A binder for this site has to cover a long helical surface on which small hydrophobic patches alternate with histidines and charged side chains, so it must bury the former without leaving the latter short of partners. The target is a small metal-binding protein from Cyanobacteriota, possibly a single domain of it. All the structures and binding effects described here are computed predictions, and none was measured at the bench.

Target sequence: MSQEQQQRAKEAQEHAQESHKHGKMVEEMGQFLQQHAESSDDEQRGKLIEARGKSIQAHAKASLAHGKAAEDYGKSPQQSIESTEEHIKATEEHVKAAAEHVQATKEQLEKSKEILAKSKQHIDQLNIHPD

Starting binder sequence: MEKLLKALEEFLEALEKAKKTVEKASKSKGKAPKVSDDDIDDAKEKLKEIIESAGDLKEPIEGLIENASDNIEALKEFNYAAEEKNELIDELNN

Backbone model:
Amino acid sequence: MSQEQQQRAKEAQEHAQESHKHGKMVEEMGQFLQQHAESSDDEQRGKLIEARGKSIQAHAKASLAHGKAAEDYGKSPQQSIESTEEHIKATEEHVKAAAEHVQATKEQLEKSKEILAKSKQHIDQLNIHPD
Amino acid sequence: MEKLLKALEEFLEALEKAKKTVEKASKSKGKAPKVSDDDIDDAKEKLKEIIESAGDLKEPIEGLIENASDNIEALKEFNYAAEEKNELIDELNN
């Protein structure tokens, strides 16, 4: 049991580290959008995505810390309940990190849809008055 | 571009369904719901439609494609975390 708890806690830490990398990518994406913003709305969208990237990283770090605590408690059979409780906290933080990640990428996709729809509208206007 | 816009809209609809599940899980005091494998597979299929509809736009929308793929990976990570949480809750109750 305690060796199994330690192994599962180590796996949770590996997933938390990966989630942190994804959060950094989202943060960098938000910074890129701000650097290439053509409007105040685009700049604000980039700032929101950057903030979500930072939130993902914060939740991932919290998940990692709880995973480390779960691993440490798992070294002792007397602390098996504490190990499980910390591991649950790690999964809760990971869920929050993933939720922020889903929202950030959905917001970027919504912007992409706006750009494509605007491009289509411009093309349609040219076709109404050819030459 | 009309086919690409439709494919993107369909992908966003698939994501909205999954997002509702993810939001419930974030606020759950007990076991967390998971996004079904069928819903994840549906999102993957819609991403394939975006790629197929891209045509000459593939390079300009490369970031969009990467972002959509990254969203699917985030849903998979969510399912991993939710599943682990639910197993651990069962262990505490036993």

The 94-residue minibinder engages mainly through two helices. Helix 1 follows the target from A99 to K120, while helix 3 runs the opposite way, from target S112 back to T84, and also reaches target R8 and H15. Each step modifies the best design so far, the incumbent.

The first step is K85Y, replacing a helix 3 lysine that forms a salt bridge with target E92. Predicted affinity falls sharply. The variant cannot be placed reliably on the target, so the tyrosine's contacts are unknown, but loss of the charge pair is a plausible cause.

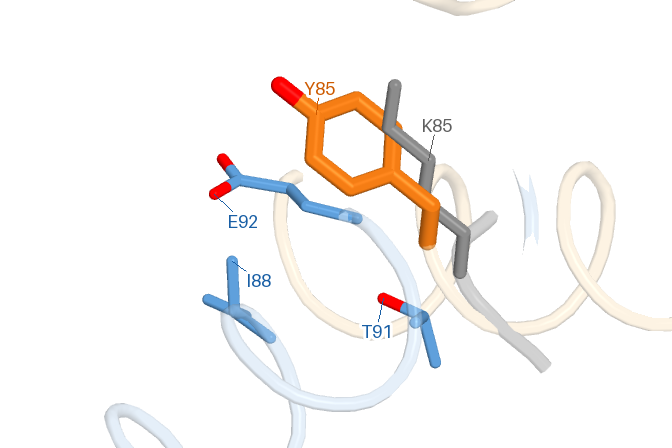
K85Y beside target I88, T91 and E92, with the old side chain in gray, the new one in orange and target residues in blue. The close-ups each come from a single predicted structure, whose polar contacts are dashed; only those that persist from model to model count as bonds in the text.

Next come N71Y and Y80T, both on helix 3. The asparagine hydrogen bonds to target T105 and the V102 backbone, and the tyrosine rests against target H15 and H94. The pair is inferior by the score. Binder Y71 spreads over target V102, T105, K106 and L109 without those hydrogen bonds, while T80 makes no lasting contact. Either change could be responsible.

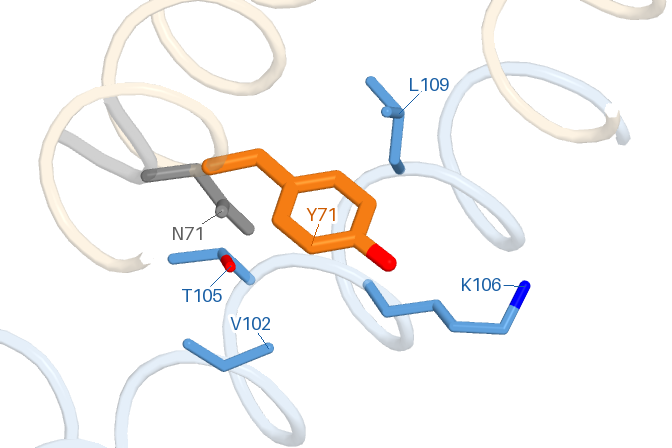
N71Y with target V102, T105, K106 and L109.

A74L enlarges a helix 3 alanine that sits against target H101. It is predicted to destabilize the complex severely, and no dependable binding arrangement emerges. The helices probably approach too closely here to admit a leucine.

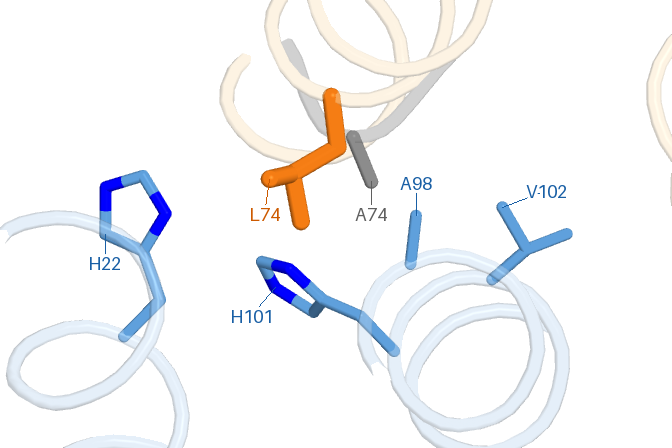
A74L, overlaid on the incumbent's pose, with target H22, A98, H101 and V102.

At the end of helix 3, I89L alters a residue that grazes target I88, and L92F one that lies on target T84, E85 and I88. Predicted affinity drops steeply, leaving the binding mode uncertain. The phenyl ring may be too bulky, though its effect cannot be separated from that of I89L.

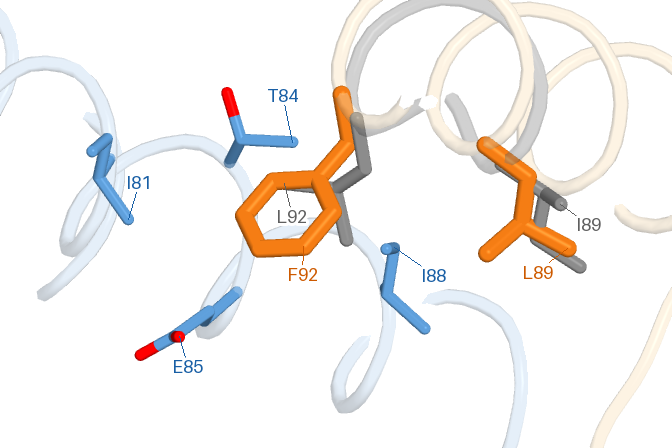
L92F and I89L with target I81, T84, E85 and I88.

N67D and N71I replace asparagines a turn apart. Binder N67 hydrogen bonds to the target's T105 backbone and touches Q108 and L109, while binder N71 bonds to target V102 and T105. The variant is far inferior by the score and has no trustworthy docked structure. Neither new side chain normally donates a hydrogen bond, but the added charge or the branched bulk could equally be the trouble.

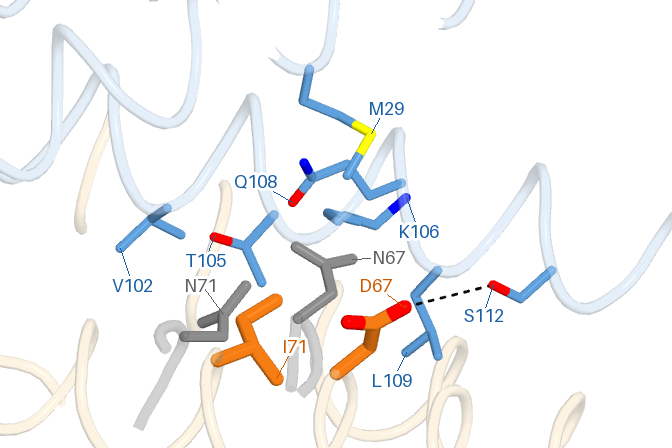
N67D and N71I with target V102, T105, Q108, L109 and their neighbours.

The following step combines M1W, at the binder's N-terminal contact with target L116 and K120, and K85L, at the salt bridge to target E92. Together they are predicted to destabilize the complex strongly. The tryptophan adds target S119, and the leucine settles on target I88 and T91, leaving E92 behind. As with K85Y, the missing positive charge is the natural suspect, although the tryptophan may contribute.

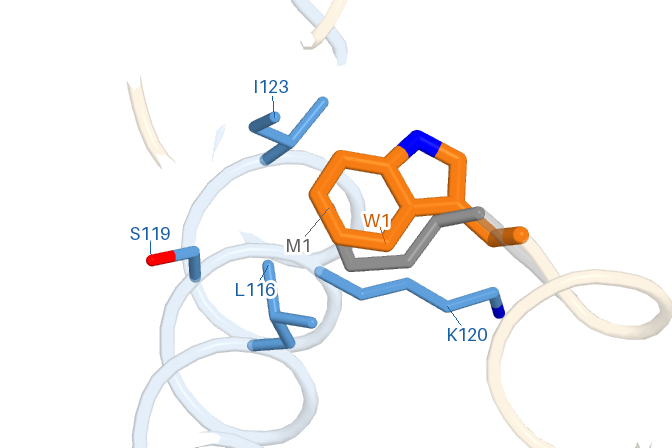
M1W with target L116, S119, K120 and I123.

E77D shortens a helix 3 glutamate that hydrogen bonds to target H15 and H94. Predicted affinity falls a long way. The aspartate holds on to H94 but loses H15. Since the charge is unchanged, reach seems to matter: the extra methylene may let one carboxylate serve both histidines.

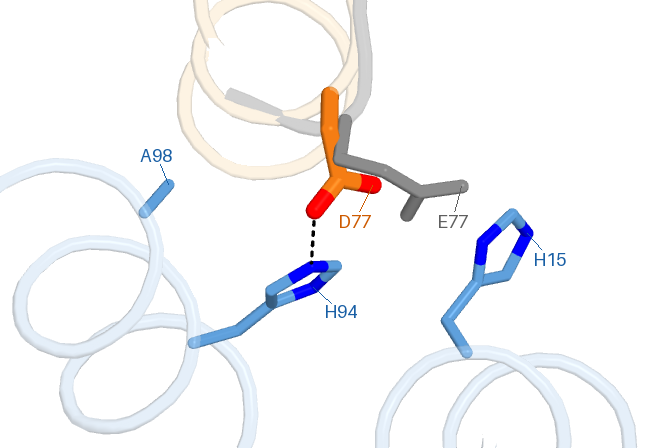
E77D with target H15, H94 and A98.

On helix 1, L5M changes a leucine lying against target L116, A117 and K120, and S26K a serine at the fringe of target V95, K96 and A99. The result is inferior by the score. The methionine trades target K120 for K113, and the lysine meets A99. A more flexible hydrophobe or a positive charge near target K96 could each carry a cost.

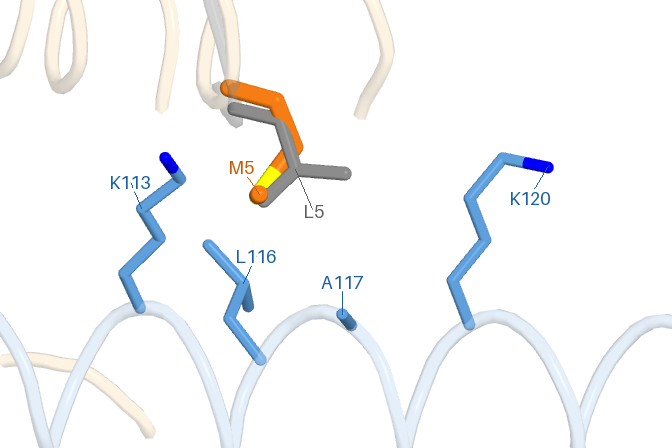
L5M with target K113, L116, A117 and K120.

V22I adds a methyl group to a helix 1 valine touching target A99, while N67S trims the asparagine bonded to the target's T105 backbone. Predicted affinity rises, and both substitutions pass into the incumbent. Binder I22 now reaches target V102 as well as A99, and binder S67 keeps target L109 but gives up the backbone bond. Extra hydrophobic burial or less crowding may explain the gain, but neither substitution is tested alone.

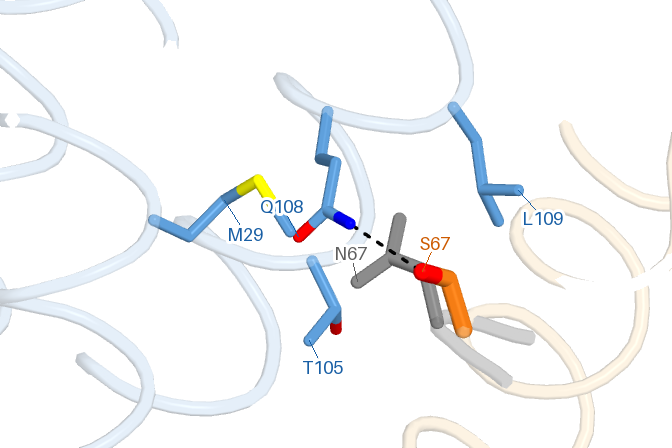
N67S with target M29, T105, Q108 and L109.

L12S and N71K follow. The helix 1 leucine covers target L109 and E110, and the asparagine still bonds to target V102 and T105. This pair is predicted to destabilize the complex greatly. The serine only skims target L109 and K113, while the lysine finds hydrogen bonds to target H101 and Q108. Those bonds apparently cannot pay for lost hydrophobic cover, a long charged side chain in the interface, or both.

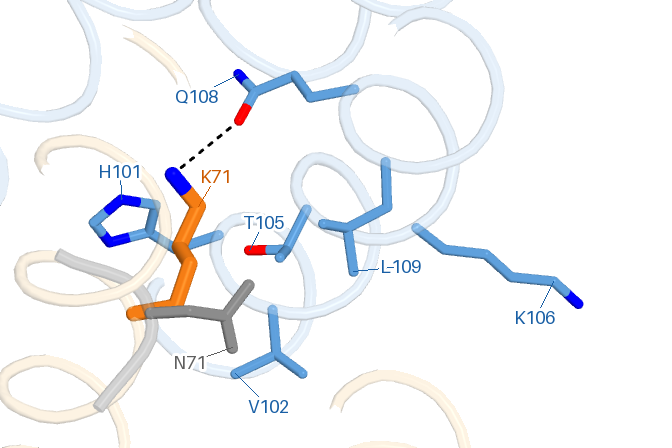
N71K with target H101, T105, Q108 and nearby residues.

I61G and D70Q alter two marginal contacts on helix 3, the isoleucine brushing target L116 and the aspartate target H101 and T105. The variant is superior by the score and becomes the incumbent. The glycine has no steady partner, and the glutamine lightly touches target H22, H101 and T105. Elsewhere, binder L8 gains target S112 and binder L92 gains target I88, while some helix 1 packing is lost. These contacts offer no clear explanation.

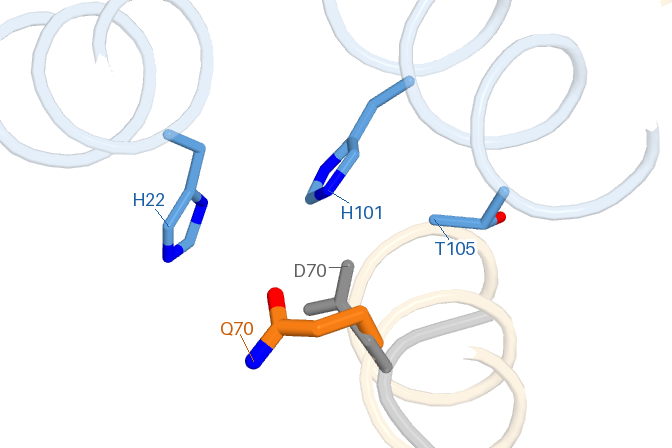
D70Q with target H22, H101 and T105.

E77L puts a hydrophobic side chain in place of the glutamate bridging target H15 and H94. Predicted affinity falls. The leucine leans on target E18 and bonds to neither histidine. Taken with E77D, this suggests that the position needs both length and a hydrogen bond acceptor.

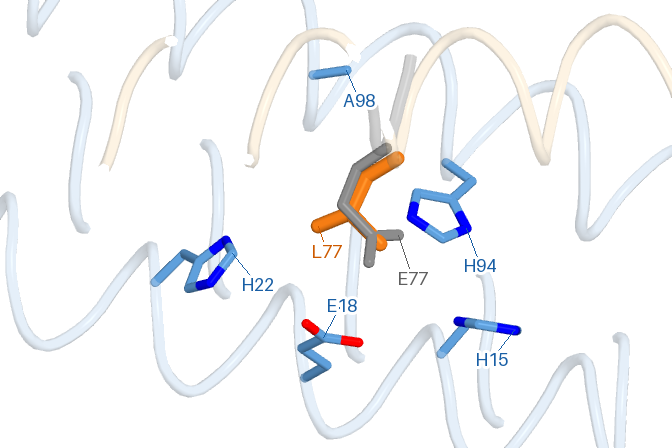
E77L with target H15, E18, H22, H94 and A98.

N71G removes the side chain that hydrogen bonds to target T105 and the V102 backbone. The substitution is predicted to stabilize the complex and is carried forward. The glycine scarcely meets T105, but binder L5 regains target L116 and K120, and binder L12 picks up target K106, although a few other contacts lapse. Removing bulk may let the helices seat better, which would fit the poorer showing of the paired variants carrying tyrosine, isoleucine or lysine here.

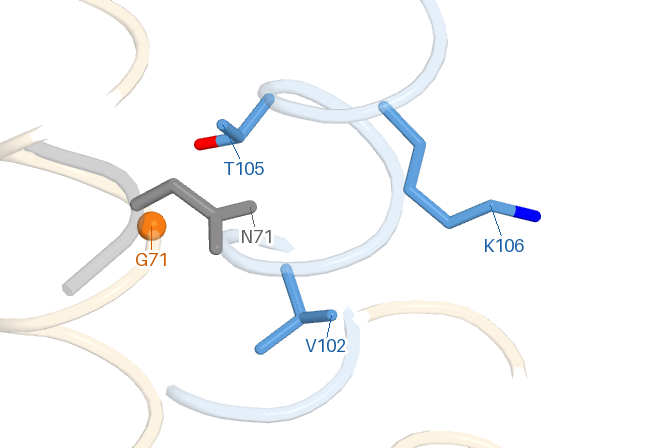
N71G with target V102, T105 and K106.

E16D shortens the helix 1 glutamate that lies along target K106 and forms a salt bridge with it. Predicted affinity is essentially unchanged, so the incumbent stays. The aspartate loses the packing but retains the salt bridge, perhaps because a flexible lysine can follow a shorter partner.

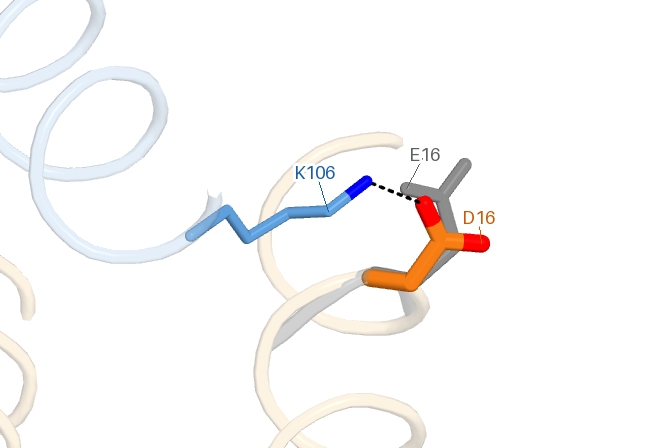
E16D with target K106.

L8I is then paired with S67N. In the incumbent, the helix 1 leucine contacts target L109 and K113, and the serine touches L109 and hydrogen bonds to target Q108. The two designs are level by the score, and neither substitution is kept. The isoleucine retains only K113, and the asparagine rests on Q108. Both positions may tolerate conservative changes, or opposing effects may cancel.

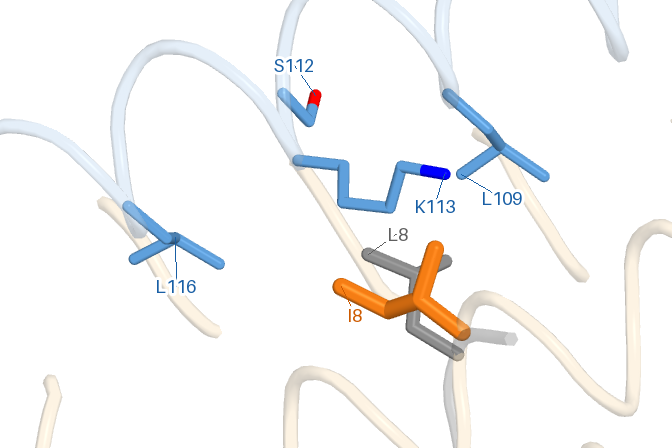
L8I with target L109, S112, K113 and L116.

E9Q and E73T neutralize two binder glutamates, the first in glancing contact with target K113 and the second without a regular partner. Predicted affinity hardly moves, and the incumbent stands. The glutamine hydrogen bonds to K113 and the threonine just reaches target H22. Such peripheral contacts probably gain little over contact with water.

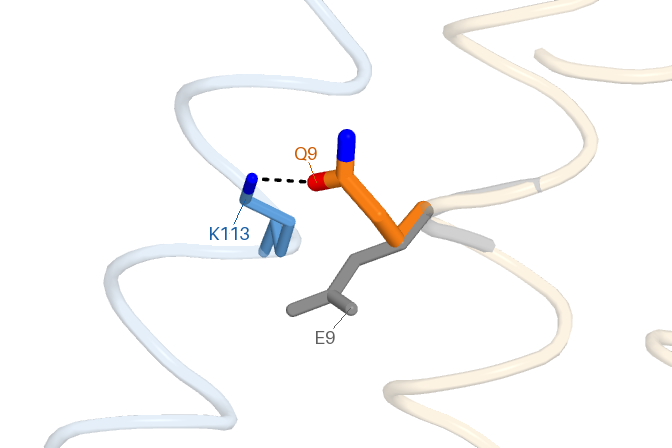
E9Q with target K113.

I22P places a proline in helix 1, where the isoleucine covers target A99 and V102. The predicted stability of the complex is about the same, and isoleucine is retained. The proline keeps A99, while binder L15 and K19 take over the contact with target V102. That compensation may offset the smaller side chain and proline's usual cost in a helix.

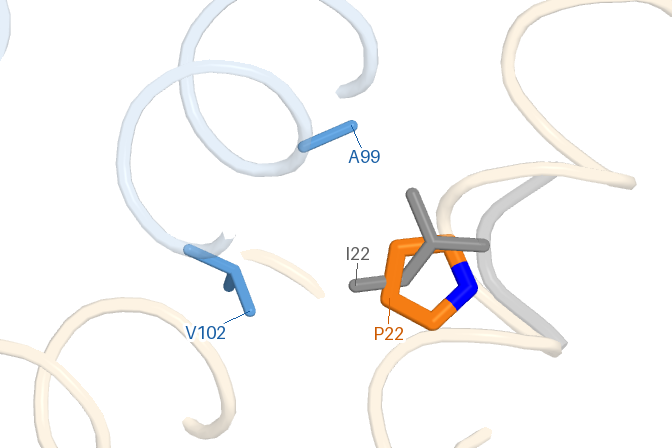
I22P with target A99 and V102.

The best design overall is the incumbent established by N71G, carrying V22I, I61G, N67S, D70Q and N71G. It is far superior to the starting design by the score, and its interface is modelled with confidence.

Final binder sequence: MEKLLKALEEFLEALEKAKKTIEKASKSKGKAPKVSDDDIDDAKEKLKEIIESAGDLKEPGEGLIESASQGIEALKEFNYAAEEKNELIDELNN

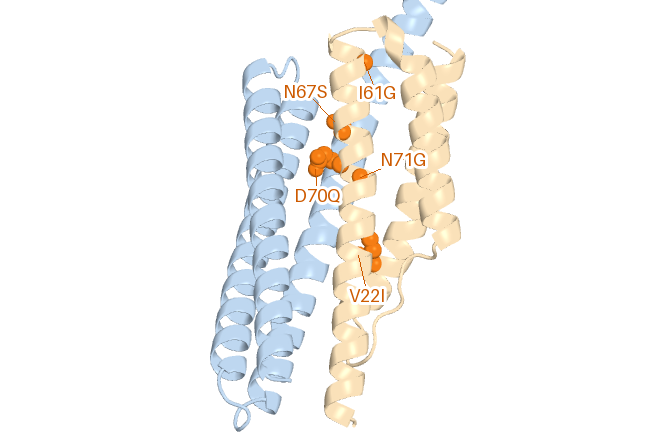
The whole final complex, with the target in pale blue, the binder in pale orange and the side chains that differ from the start as orange spheres.

The predictions favor a binder that lays a hydrophobic stripe, here M1, L4, L5, L8, F11 and L12, over target L109, L116 and the neighbouring lysines. Further along helix 1, either acidic residue at position 16 pairs with target K106, and a nonpolar residue at 22 meets target A99. On helix 3, binder F78 and A81 cover target V95, binder Y80 lies on target H15 and H94, and binder L88 and L92 cover target T84 and I88. Binder E84, E87 and E91 surround target R8, although no step tests them.

The clearest predicted preferences on the binder are lysine at 85, opposite target E92, and small residues in the middle of helix 3, with glycine at 71 and alanine at 74. Glutamate is also favored at 77, even though its histidine bonds are not among the steady contacts of the final model. The changes to avoid are adding bulk at 71 or 74, removing the charge at 85, and making 77 shorter or nonpolar. On the weaker evidence of paired substitutions, the predictions also favor keeping the leucines at 5, 12 and 92 and the tyrosine at 80.